The target was the regulatory protein ArsR from Terriglobia, possibly a single domain of it.

Target sequence: MDGPLQLDDRSFHLIAKALSDPNRFCILQKIGSAKETFACSNLREGMSISAPTLSHHIKELENAGLIRIERVGKFINLELQRDVWNAYLKQLSEI

Starting nanobody (both chains numbered sequentially, not by an antibody scheme): DVQLQASGGGSVQAGGSLRLSCVASQNKFGSGRVGWYRQVPGSQRERVALIRGPATLFAGSVEGRFTISRDNAKNSIYLQMNNLKPEDSAVYYCRAELSNDYWGQGTQVTVSS

The predicted pose of the binder on its target:
């Protein structure tokens, strides 16, 4: 079993910044609710945001390392990067 | 099929530095999940440093001493190891989780006191 991982300071702050927006957090929750991957076309369901705004939020989540984007033909799948998420949670828990 | 070639290992005295390189033969690393692992004989292979998009994660035992980087133009990832300790001695393996899971052949790092 591997030992716990730590984000470096820059990565930690990028995640904190990405999570500060309520819509971005909501998007992350939707992505994280999927067992494997989440179809990007389903993200705006129940949210009052434009497609360009959604695209911006997805990019911010990717730039923080919180999600991985996979392009399969015409489709875009999103996945929460659990190892990044768990490291962030662990470091918060140690305050 | 992707082949990963790890290099840069060697012998160094405690406190010294080494830089490991891992180059992919055919596919680009891109934004793939990549990193470095290490193993001493008789032990499980352990995570050392990982790249997840722009985020980097480190084992606690190497935090502050090691840095990891990716150069997509050279199809390479690097592990800069500073202030090396005898307990860092191991075979270091690069790994890429792309369409499939690929491992390099390993490069030996030996740190003497």
């Amino acid at each position: 079993m591997d030992g716990p991982l730590q984000l470096d300071d820059r990565s930690f702050h990028l995640i904190a910044k990405a999570l500060s927006d309520p819509n971005r957090f909501c998007i992350l929750q939707k992505i994280g609710s999927a067992k494997e991957t989440f179809a990007c076309s389903n993200l705006r369901e129940g949210m009052s945001i434009s497609a360009p705004t959604l695209s911006h939020h997805i990019k911010e989540l990717e730039n923080a390392g919180l999600i991985r984007i996979e392009r399969v033909g015409k489709f875009i799948n999103l996945e929460l990067q659990r190892d990044v998420w768990n490291a962030y949670l662990k470091q918060l828990s140690e305050i | 099929d992707v082949q990963l070639q790890a290099s840069g290992g060697g012998s160094v005295q405690a406190g010294g530095s080494l830089r490991l390189s891992c180059v992919a033969s055919q596919n680009k690393f891109g934004s793939g999940r990549v990193g470095w692992y290490r193993q001493v004989p008789g032990s499980q292979r352990e995570r050392v440093a990982l790249i997840r998009g722009p985020a980097t994660l480190f084992a606690g035992s190497v935090e502050g001493r090691f840095t990891i980087s990716r150069d997509n133009a050279k199809n390479s990832i690097y592990l800069q190891m500073n202030n090396l300790k005898p307990e860092d001695s191991a075979v270091y393996y690069c790994r890429a989780e792309l369409s499939n899971d690929y491992w390099g052949q390993g490069t030996q790092v030996t740190v003497s006191s």

All structures and binding outcomes described here were computed, and none was measured.

Predicted binding of the nanobody, given Arg52Thr+Phe58Tyr, dropped relative to the starting design. Arg52, in CDR2, had rested against target Gln81, Asp83 and Val84 and formed a salt bridge with Asp83. The shorter threonine only hydrogen-bonded to Gln81. Tyr58, also in CDR2, kept its backbone hydrogen bond with target Gln6, which pointed to lost reach at position 52 as the likelier cause.

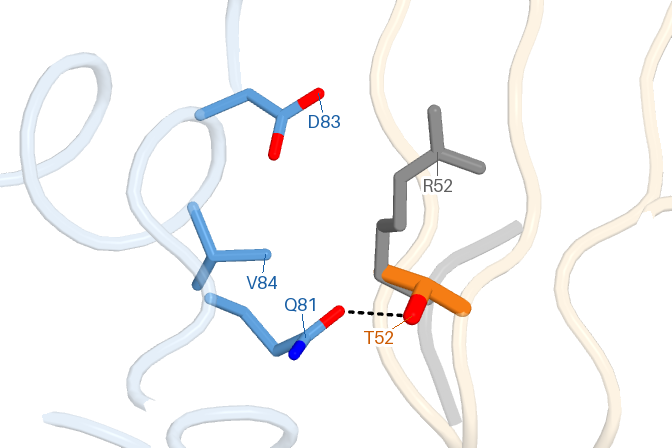
Arg52Thr beside target Gln81, Asp83 and Val84, with the old side chain in gray, the new one in orange and target residues in blue. These views use one predicted model apiece and draw its polar contacts as dashes; some don't hold up in repeat predictions, and the text doesn't count them.

Arg52Leu+Gly53Asn left the modelled hold on the target about as it was, and the starting design remained the current lead. Leu52 retained contact with target Val84 and hydrogen-bonded to Gln81 through its backbone, while Asn53 only grazed the target. Binder Ala55 gained contact with Val84. Both binder positions 52 and 33 lost their salt bridges to target Asp83, suggesting that other contacts could compensate for these charge pairs.

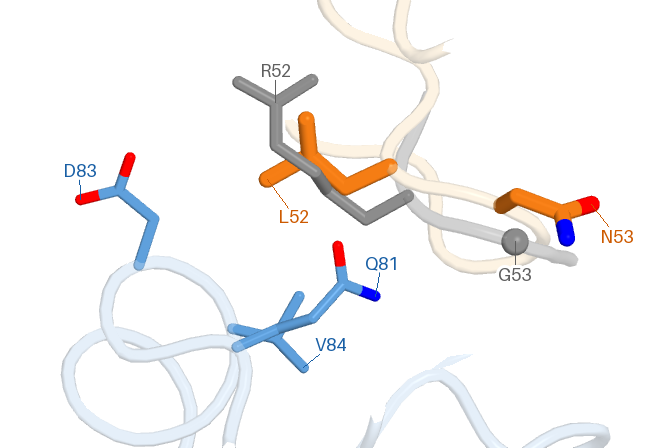
Arg52Leu+Gly53Asn near target Gln81, Asp83 and Val84.

Predicted affinity for the Leu57Tyr+Phe58Val variant went down sharply. In the current lead, Leu57 of CDR2 sat in a hydrophobic patch formed by target Leu5, Leu7 and Val84, and Phe58 paired with the Gln6 backbone. The variant could not be placed reliably on the target, so no new contacts could be read and the two edits could not be separated.

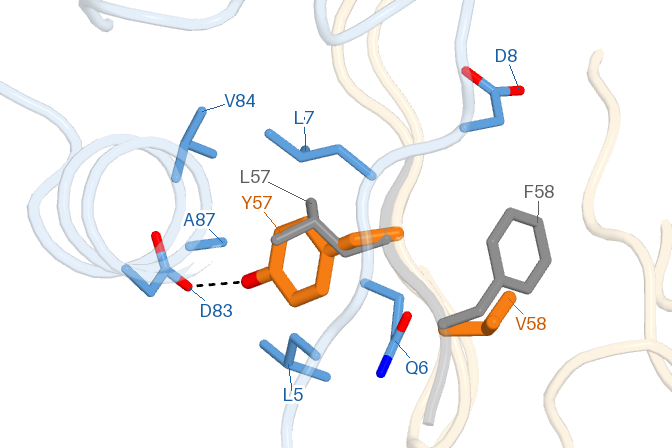
Leu57Tyr+Phe58Val with target Leu5, Gln6, Leu7, Asp8 and Val84.

With Gly32Asn+Ala55Val, computed binding rose, and this variant became the current lead. Ala55 in CDR2 had only skimmed the target, whereas valine nestled against target Leu7, Ser11, Gly65 and Val84. Its extra methyl groups plausibly filled space that alanine had left empty. Asn32 in CDR1 merely brushed target Glu62, although its contribution was not isolated. Binder Leu50 drew back from target Leu5.

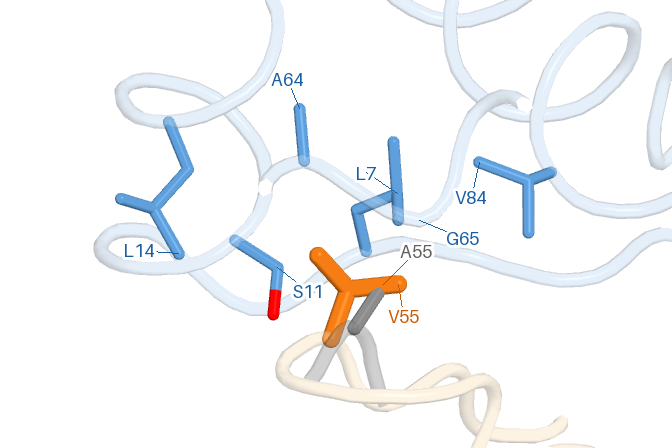
Ala55Val among target Leu7, Ser11, Leu14, Ala64, Gly65 and Val84.

Leu57Tyr+Leu98Tyr left the predicted hold much looser than that of the current lead, with no dependable model of the complex. Leu98 in CDR3 had made no stable target contact, while Leu57 had occupied the patch at target Leu5, Leu7 and Val84. The recurrence of Tyr57 in a large loss suggested that this patch accommodated a phenol ring poorly.

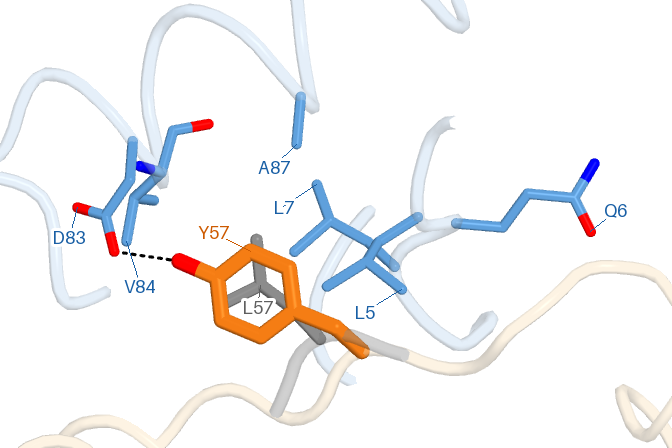
Leu57Tyr beside target Leu5, Leu7, Asp83 and Val84.

Modelled affinity for the Leu57Tyr+Phe58Tyr variant also went down steeply. Tyr57 still lay against target Leu5 and Leu7, but gave up Val84 and hydrogen-bonded to Asp83. Tyr58 preserved the backbone bond to target Gln6 and the contact with Asp8 that Phe58 made in the current lead. Binder Arg33 lost target Arg68 and Gln81, while binder Arg52 gained a hydrogen bond to Gln81. The new polar contacts apparently did not repay the disturbed packing.

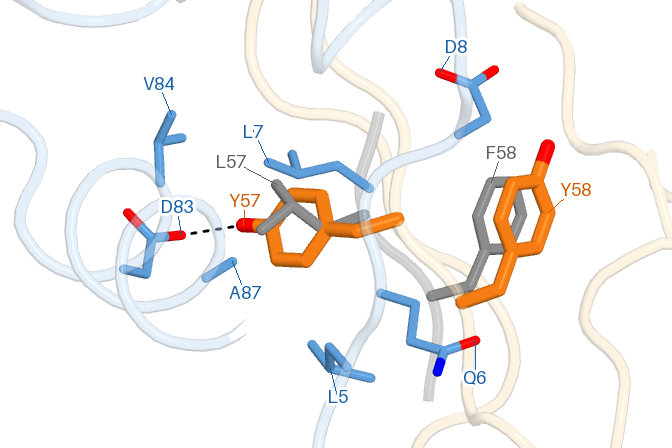
Leu57Tyr+Phe58Tyr with target Leu5, Gln6, Leu7, Asp8, Asp83 and Val84.

Predicted binding, given Leu57Val+Leu98Glu, dropped. Val57 contacted target Leu5, Gln6 and Leu7 but no longer reached Val84, consistent with a side chain too short to span the patch. Glu98 came only into marginal contact with target Arg68 and formed no salt bridge, despite their opposite charges.

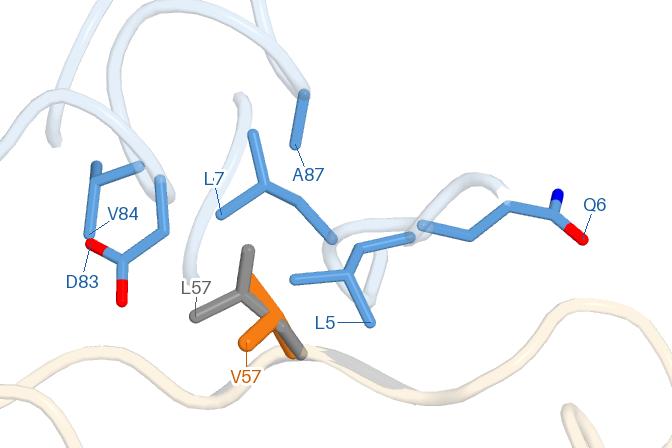
Leu57Val near target Leu5, Gln6, Leu7 and Val84.

Leu57Trp+Phe58Tyr loosened the computed hold severely, and no credible binding arrangement emerged. Tryptophan is far bulkier than the leucine that had fitted between target Leu5, Leu7 and Val84. Together with the Tyr57 variants, this suggested that the site had little room for an aromatic ring.

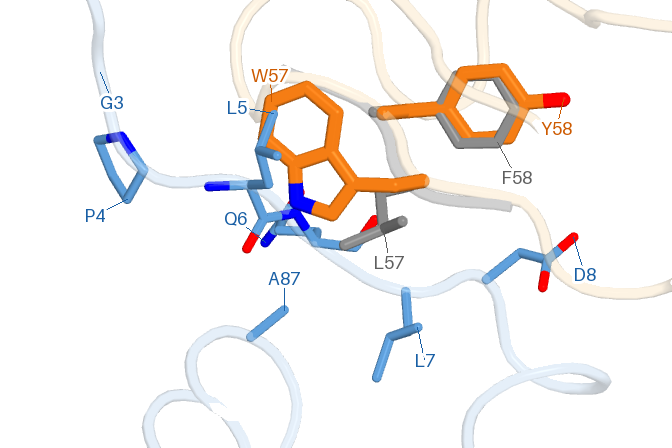
Leu57Trp+Phe58Tyr, laid onto the earlier design's pose, beside target Pro4, Leu5, Gln6, Leu7 and Asp8.

Predicted affinity for the Arg52Tyr+Ala59Tyr variant went down by a wide margin. A rigid ring replaced the flexible arginine that had paired with target Asp83, and another replaced Ala59 of CDR2, which had lain just within reach of target Pro4 and Leu5. Either could have crowded the interface, but the complex was too uncertain to tell.

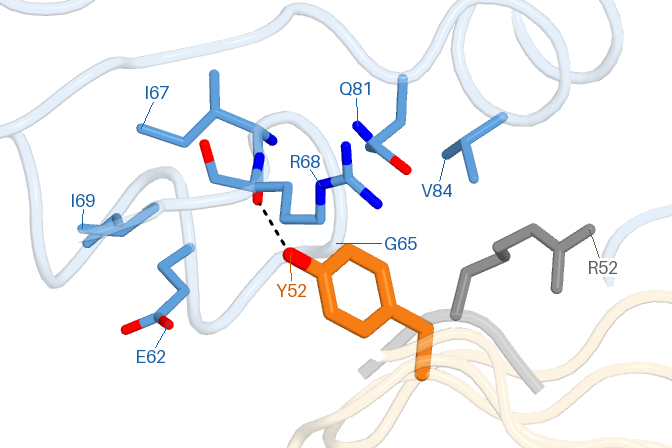
Arg52Tyr with target Glu62, Gly65, Arg68, Gln81 and Val84.

Modelled binding, given Leu50Ile+Val55Thr, dropped markedly. Ile50 in CDR2 made firmer contact with target Leu5 than leucine had. Thr55 kept target Ser11 and Val84 and hydrogen-bonded to the Ala64 backbone, but lost Leu7 and Gly65. Binder Arg33 also disengaged from target Arg68 and Gln81. Threonine is close to valine in shape, so the loss may have reflected a hydroxyl placed where nonpolar carbon was preferred.

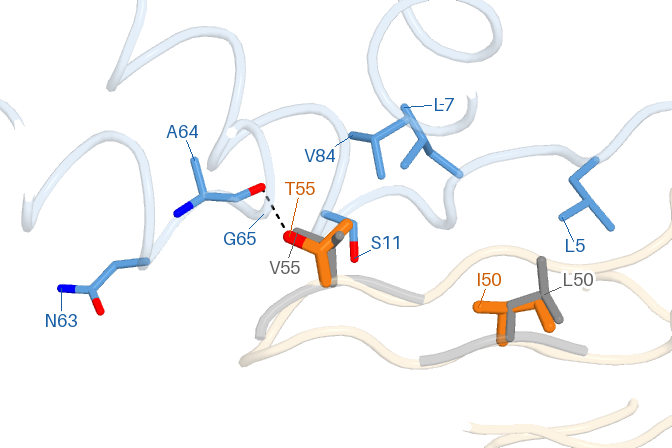
Leu50Ile+Val55Thr with target Leu5, Leu7, Ser11, Ala64, Gly65 and Val84.

Arg52Asn+Phe58Tyr left the predicted hold looser than that of the current lead. Asn52 still touched target Val84, but exchanged the Asp83 salt bridge for a hydrogen bond and lost Gln81. Binder Leu57 shifted from target Val84 toward Gln6, while Tyr58 reproduced the contacts of phenylalanine. As with threonine, a short polar residue seemed an incomplete substitute at position 52.

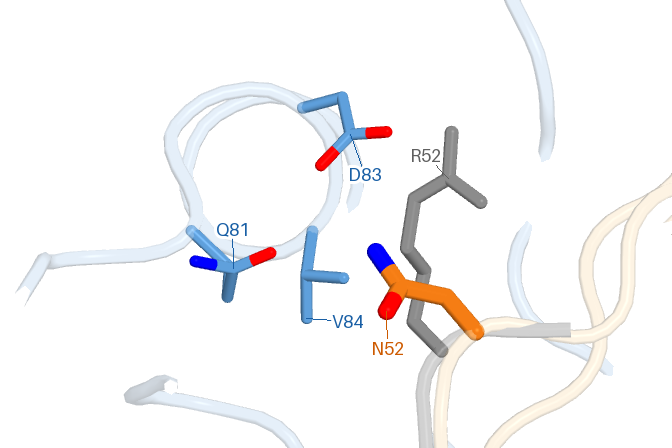
Arg52Asn beside target Gln81, Asp83 and Val84.

Computed affinity for the Val55Asn+Phe58Ser variant went down substantially. Asn55 stayed against target Leu7 and Ser11 and hydrogen-bonded to Ser11 and the Ala64 backbone, but lost Gly65 and Val84. Ser58 kept the backbone bond to target Gln6 without covering Asp8. Both edits removed hydrophobic surface, and added hydrogen bonds at position 55 again appeared to be poor compensation.

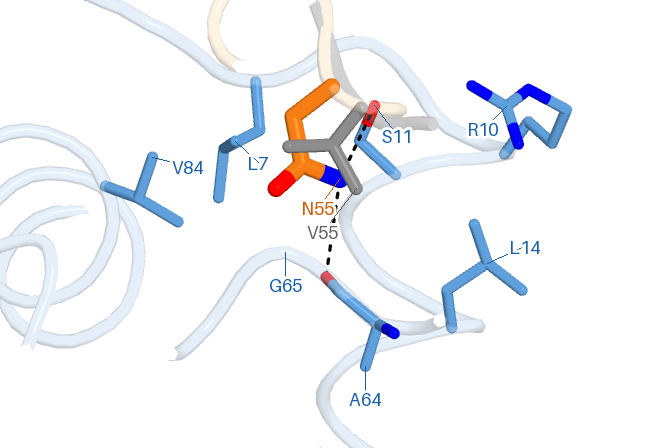
Val55Asn among target Leu7, Ser11, Leu14, Ala64, Gly65 and Val84.

With Leu50Trp+Phe58Trp, predicted binding dropped heavily, and the nanobody had no well-defined position on the target. Leu50 had been at the edge of contact with target Leu5 and Asp83, and Phe58 had lain along Gln6 and Asp8. Excess bulk was a plausible cause, though it could not be assigned to either tryptophan from this variant.

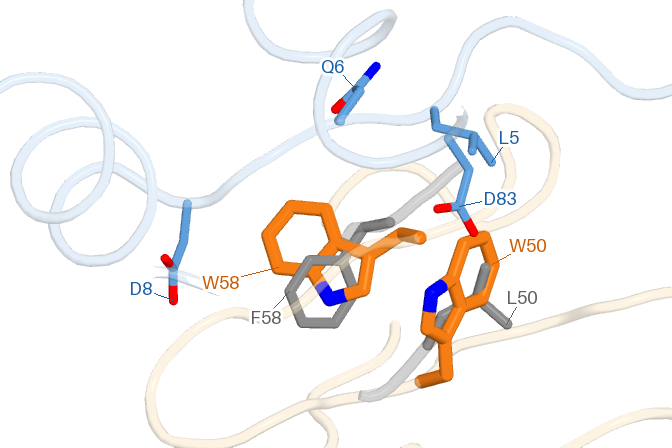
Leu50Trp+Phe58Trp near target Leu5, Gln6, Asp8 and Asp83.

Arg33Tyr+Arg52Asn weakened the modelled hold. Arg33 in CDR1 had formed a salt bridge with target Asp83 and a hydrogen bond with Gln81, while lying against the like-charged Arg68. Tyr33 only leaned on Asp83. Asn52 hydrogen-bonded to Gln81 and touched Val84. Any relief of repulsion from Arg68 seemed insufficient to offset the lost contacts.

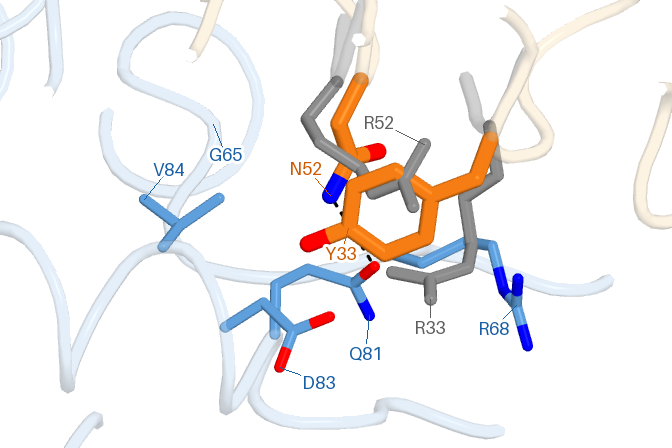
Arg33Tyr+Arg52Asn with target Arg68, Gln81, Asp83 and Val84.

Predicted affinity for the Val55Arg+Thr56Val variant went down drastically, and no trustworthy complex was obtained. Arginine introduced a long, charged side chain at the site valine had filled beside target Leu7 and Ser11. Val56 lacked the hydroxyl with which Thr56, in CDR2, had hydrogen-bonded to target Asp8. Either change could have been responsible.

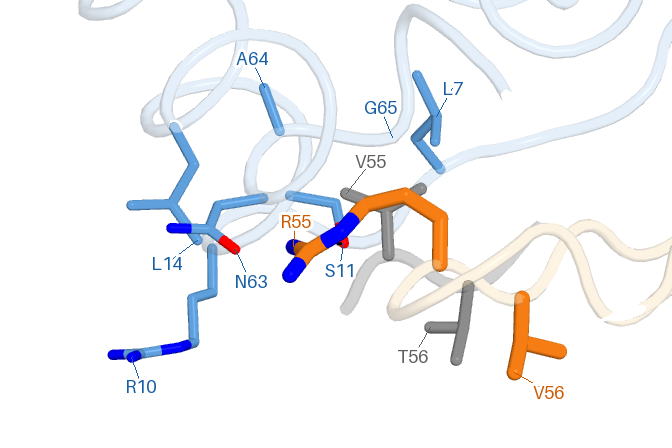
Val55Arg+Thr56Val beside target Leu7, Arg10, Ser11, Leu14 and Ala64.

Computed binding, given Pro54Leu+Phe58Tyr, rose, and the variant became the current lead. Like proline, Leu54 in CDR2 touched target Asn63 and bonded to Arg10 through its backbone. It lost Ala64 but added a backbone-to-backbone hydrogen bond with Asn63, plausibly because leucine has the amide hydrogen that proline lacks. Binder Thr56 gained a side-chain hydrogen bond to target Ser11, and Val55 lost target Val84. Tyr58 made the same contacts as phenylalanine, so position 54 was the likelier, though unproven, source of the gain.

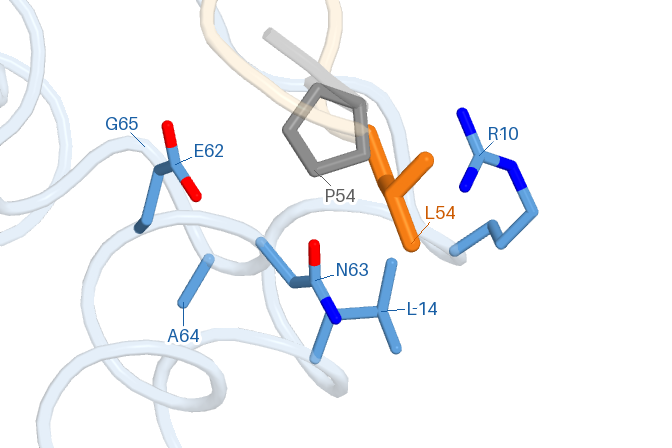
Pro54Leu with target Arg10, Leu14, Glu62, Asn63, Ala64 and Gly65.

Arg52Gln+Thr56His left the predicted hold roughly as it was, and the current lead was retained. Gln52 lost the salt bridge to target Asp83 but lay against Gly65, Gln81 and Val84, while the binder's framework Arg47 formed its own salt bridge with Asp83. His56 gave up threonine's side-chain hydrogen bonds yet engaged target Asp8 and Ser11 through its backbone. These exchanges may have balanced out.

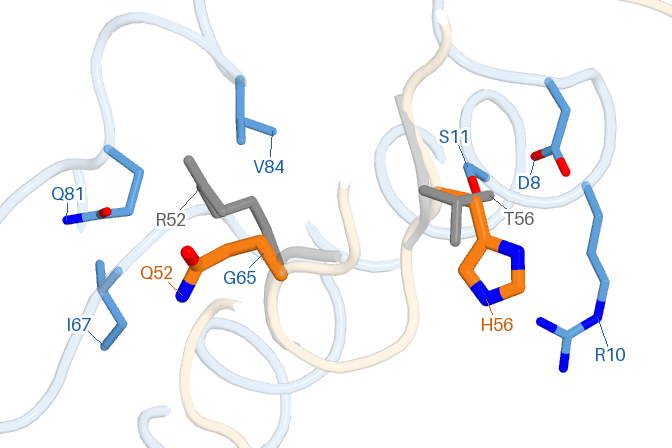
Arg52Gln+Thr56His near target Asp8, Ser11, Gly65, Gln81 and Val84.

Modelled affinity for the Asn32Gln+Tyr58Trp variant stayed about the same, and neither edit was kept. Position 32 remained peripheral, grazing target Arg68 instead of Glu62. Trp58 kept the backbone bond to target Gln6 but lost Asp8. Binder Thr56 lost its side-chain hydrogen bonds, Val55 traded target Leu7 for Val84, and Leu57 gained target Asp83. The tolerance of Trp58 here cast suspicion on Trp50 in the earlier double-tryptophan variant.

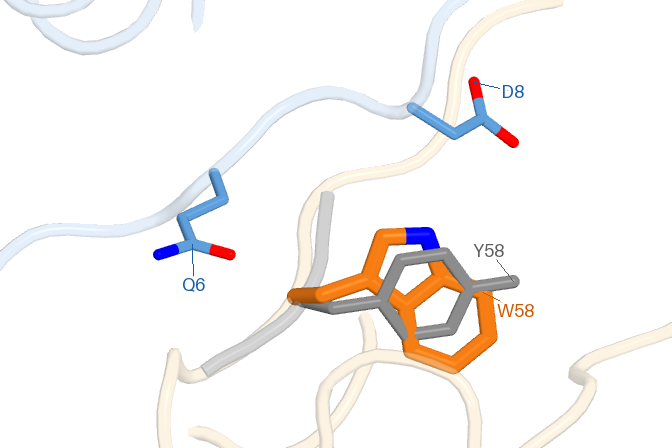
Tyr58Trp beside target Gln6 and Asp8.

The best design overall carried Gly32Asn+Pro54Leu+Ala55Val+Phe58Tyr. Its interface was modelled with confidence, and its predicted binding was far better than that of the starting nanobody.

Final sequence: DVQLQASGGGSVQAGGSLRLSCVASQNKFGSNRVGWYRQVPGSQRERVALIRGLVTLYAGSVEGRFTISRDNAKNSIYLQMNNLKPEDSAVYYCRAELSNDYWGQGTQVTVSS

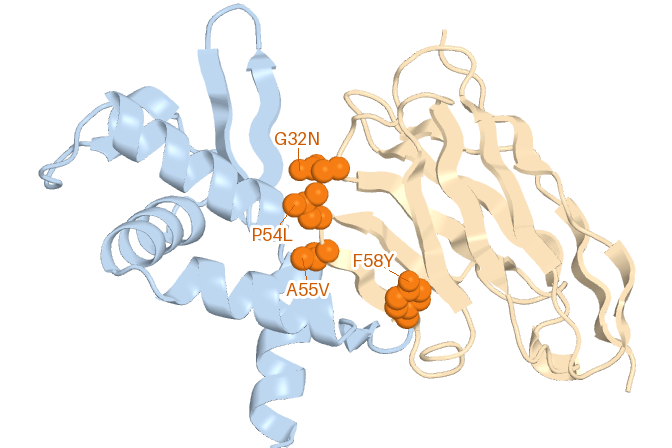
The final complex, with the target in pale blue, the binder in pale orange and the side chains that differ from the start as orange spheres.

The predictions favored an interface carried mainly by CDR2, with closely sized aliphatic residues at its center. Binder position 57 did best as leucine, spanning target Leu5, Leu7 and Val84. Position 55 did best as valine, which finally contacted target Leu7, Ser11, Leu14 and Ala64. Around them, the models favored backbone hydrogen bonds from Leu54 to target Arg10 and Asn63, and from an aromatic residue at 58 to target Gln6. Thr56 bonded to target Asp8 and Ser11, although histidine was tolerated in one pairing.

On the flanks, binder Arg33 and Arg52 paired with target Asp83, and framework Arg47 with target Asp2. Position 52 appeared to need a side chain of adequate length more than a charge, since variants with leucine or glutamine held level. Because edits were always paired, these preferences remained inferences. The predictions disfavored aromatic or shorter residues at 57, polar or charged residues at 55, and short polar residues at 52, and gave weaker evidence against bulky rings at 50, 52 and 59.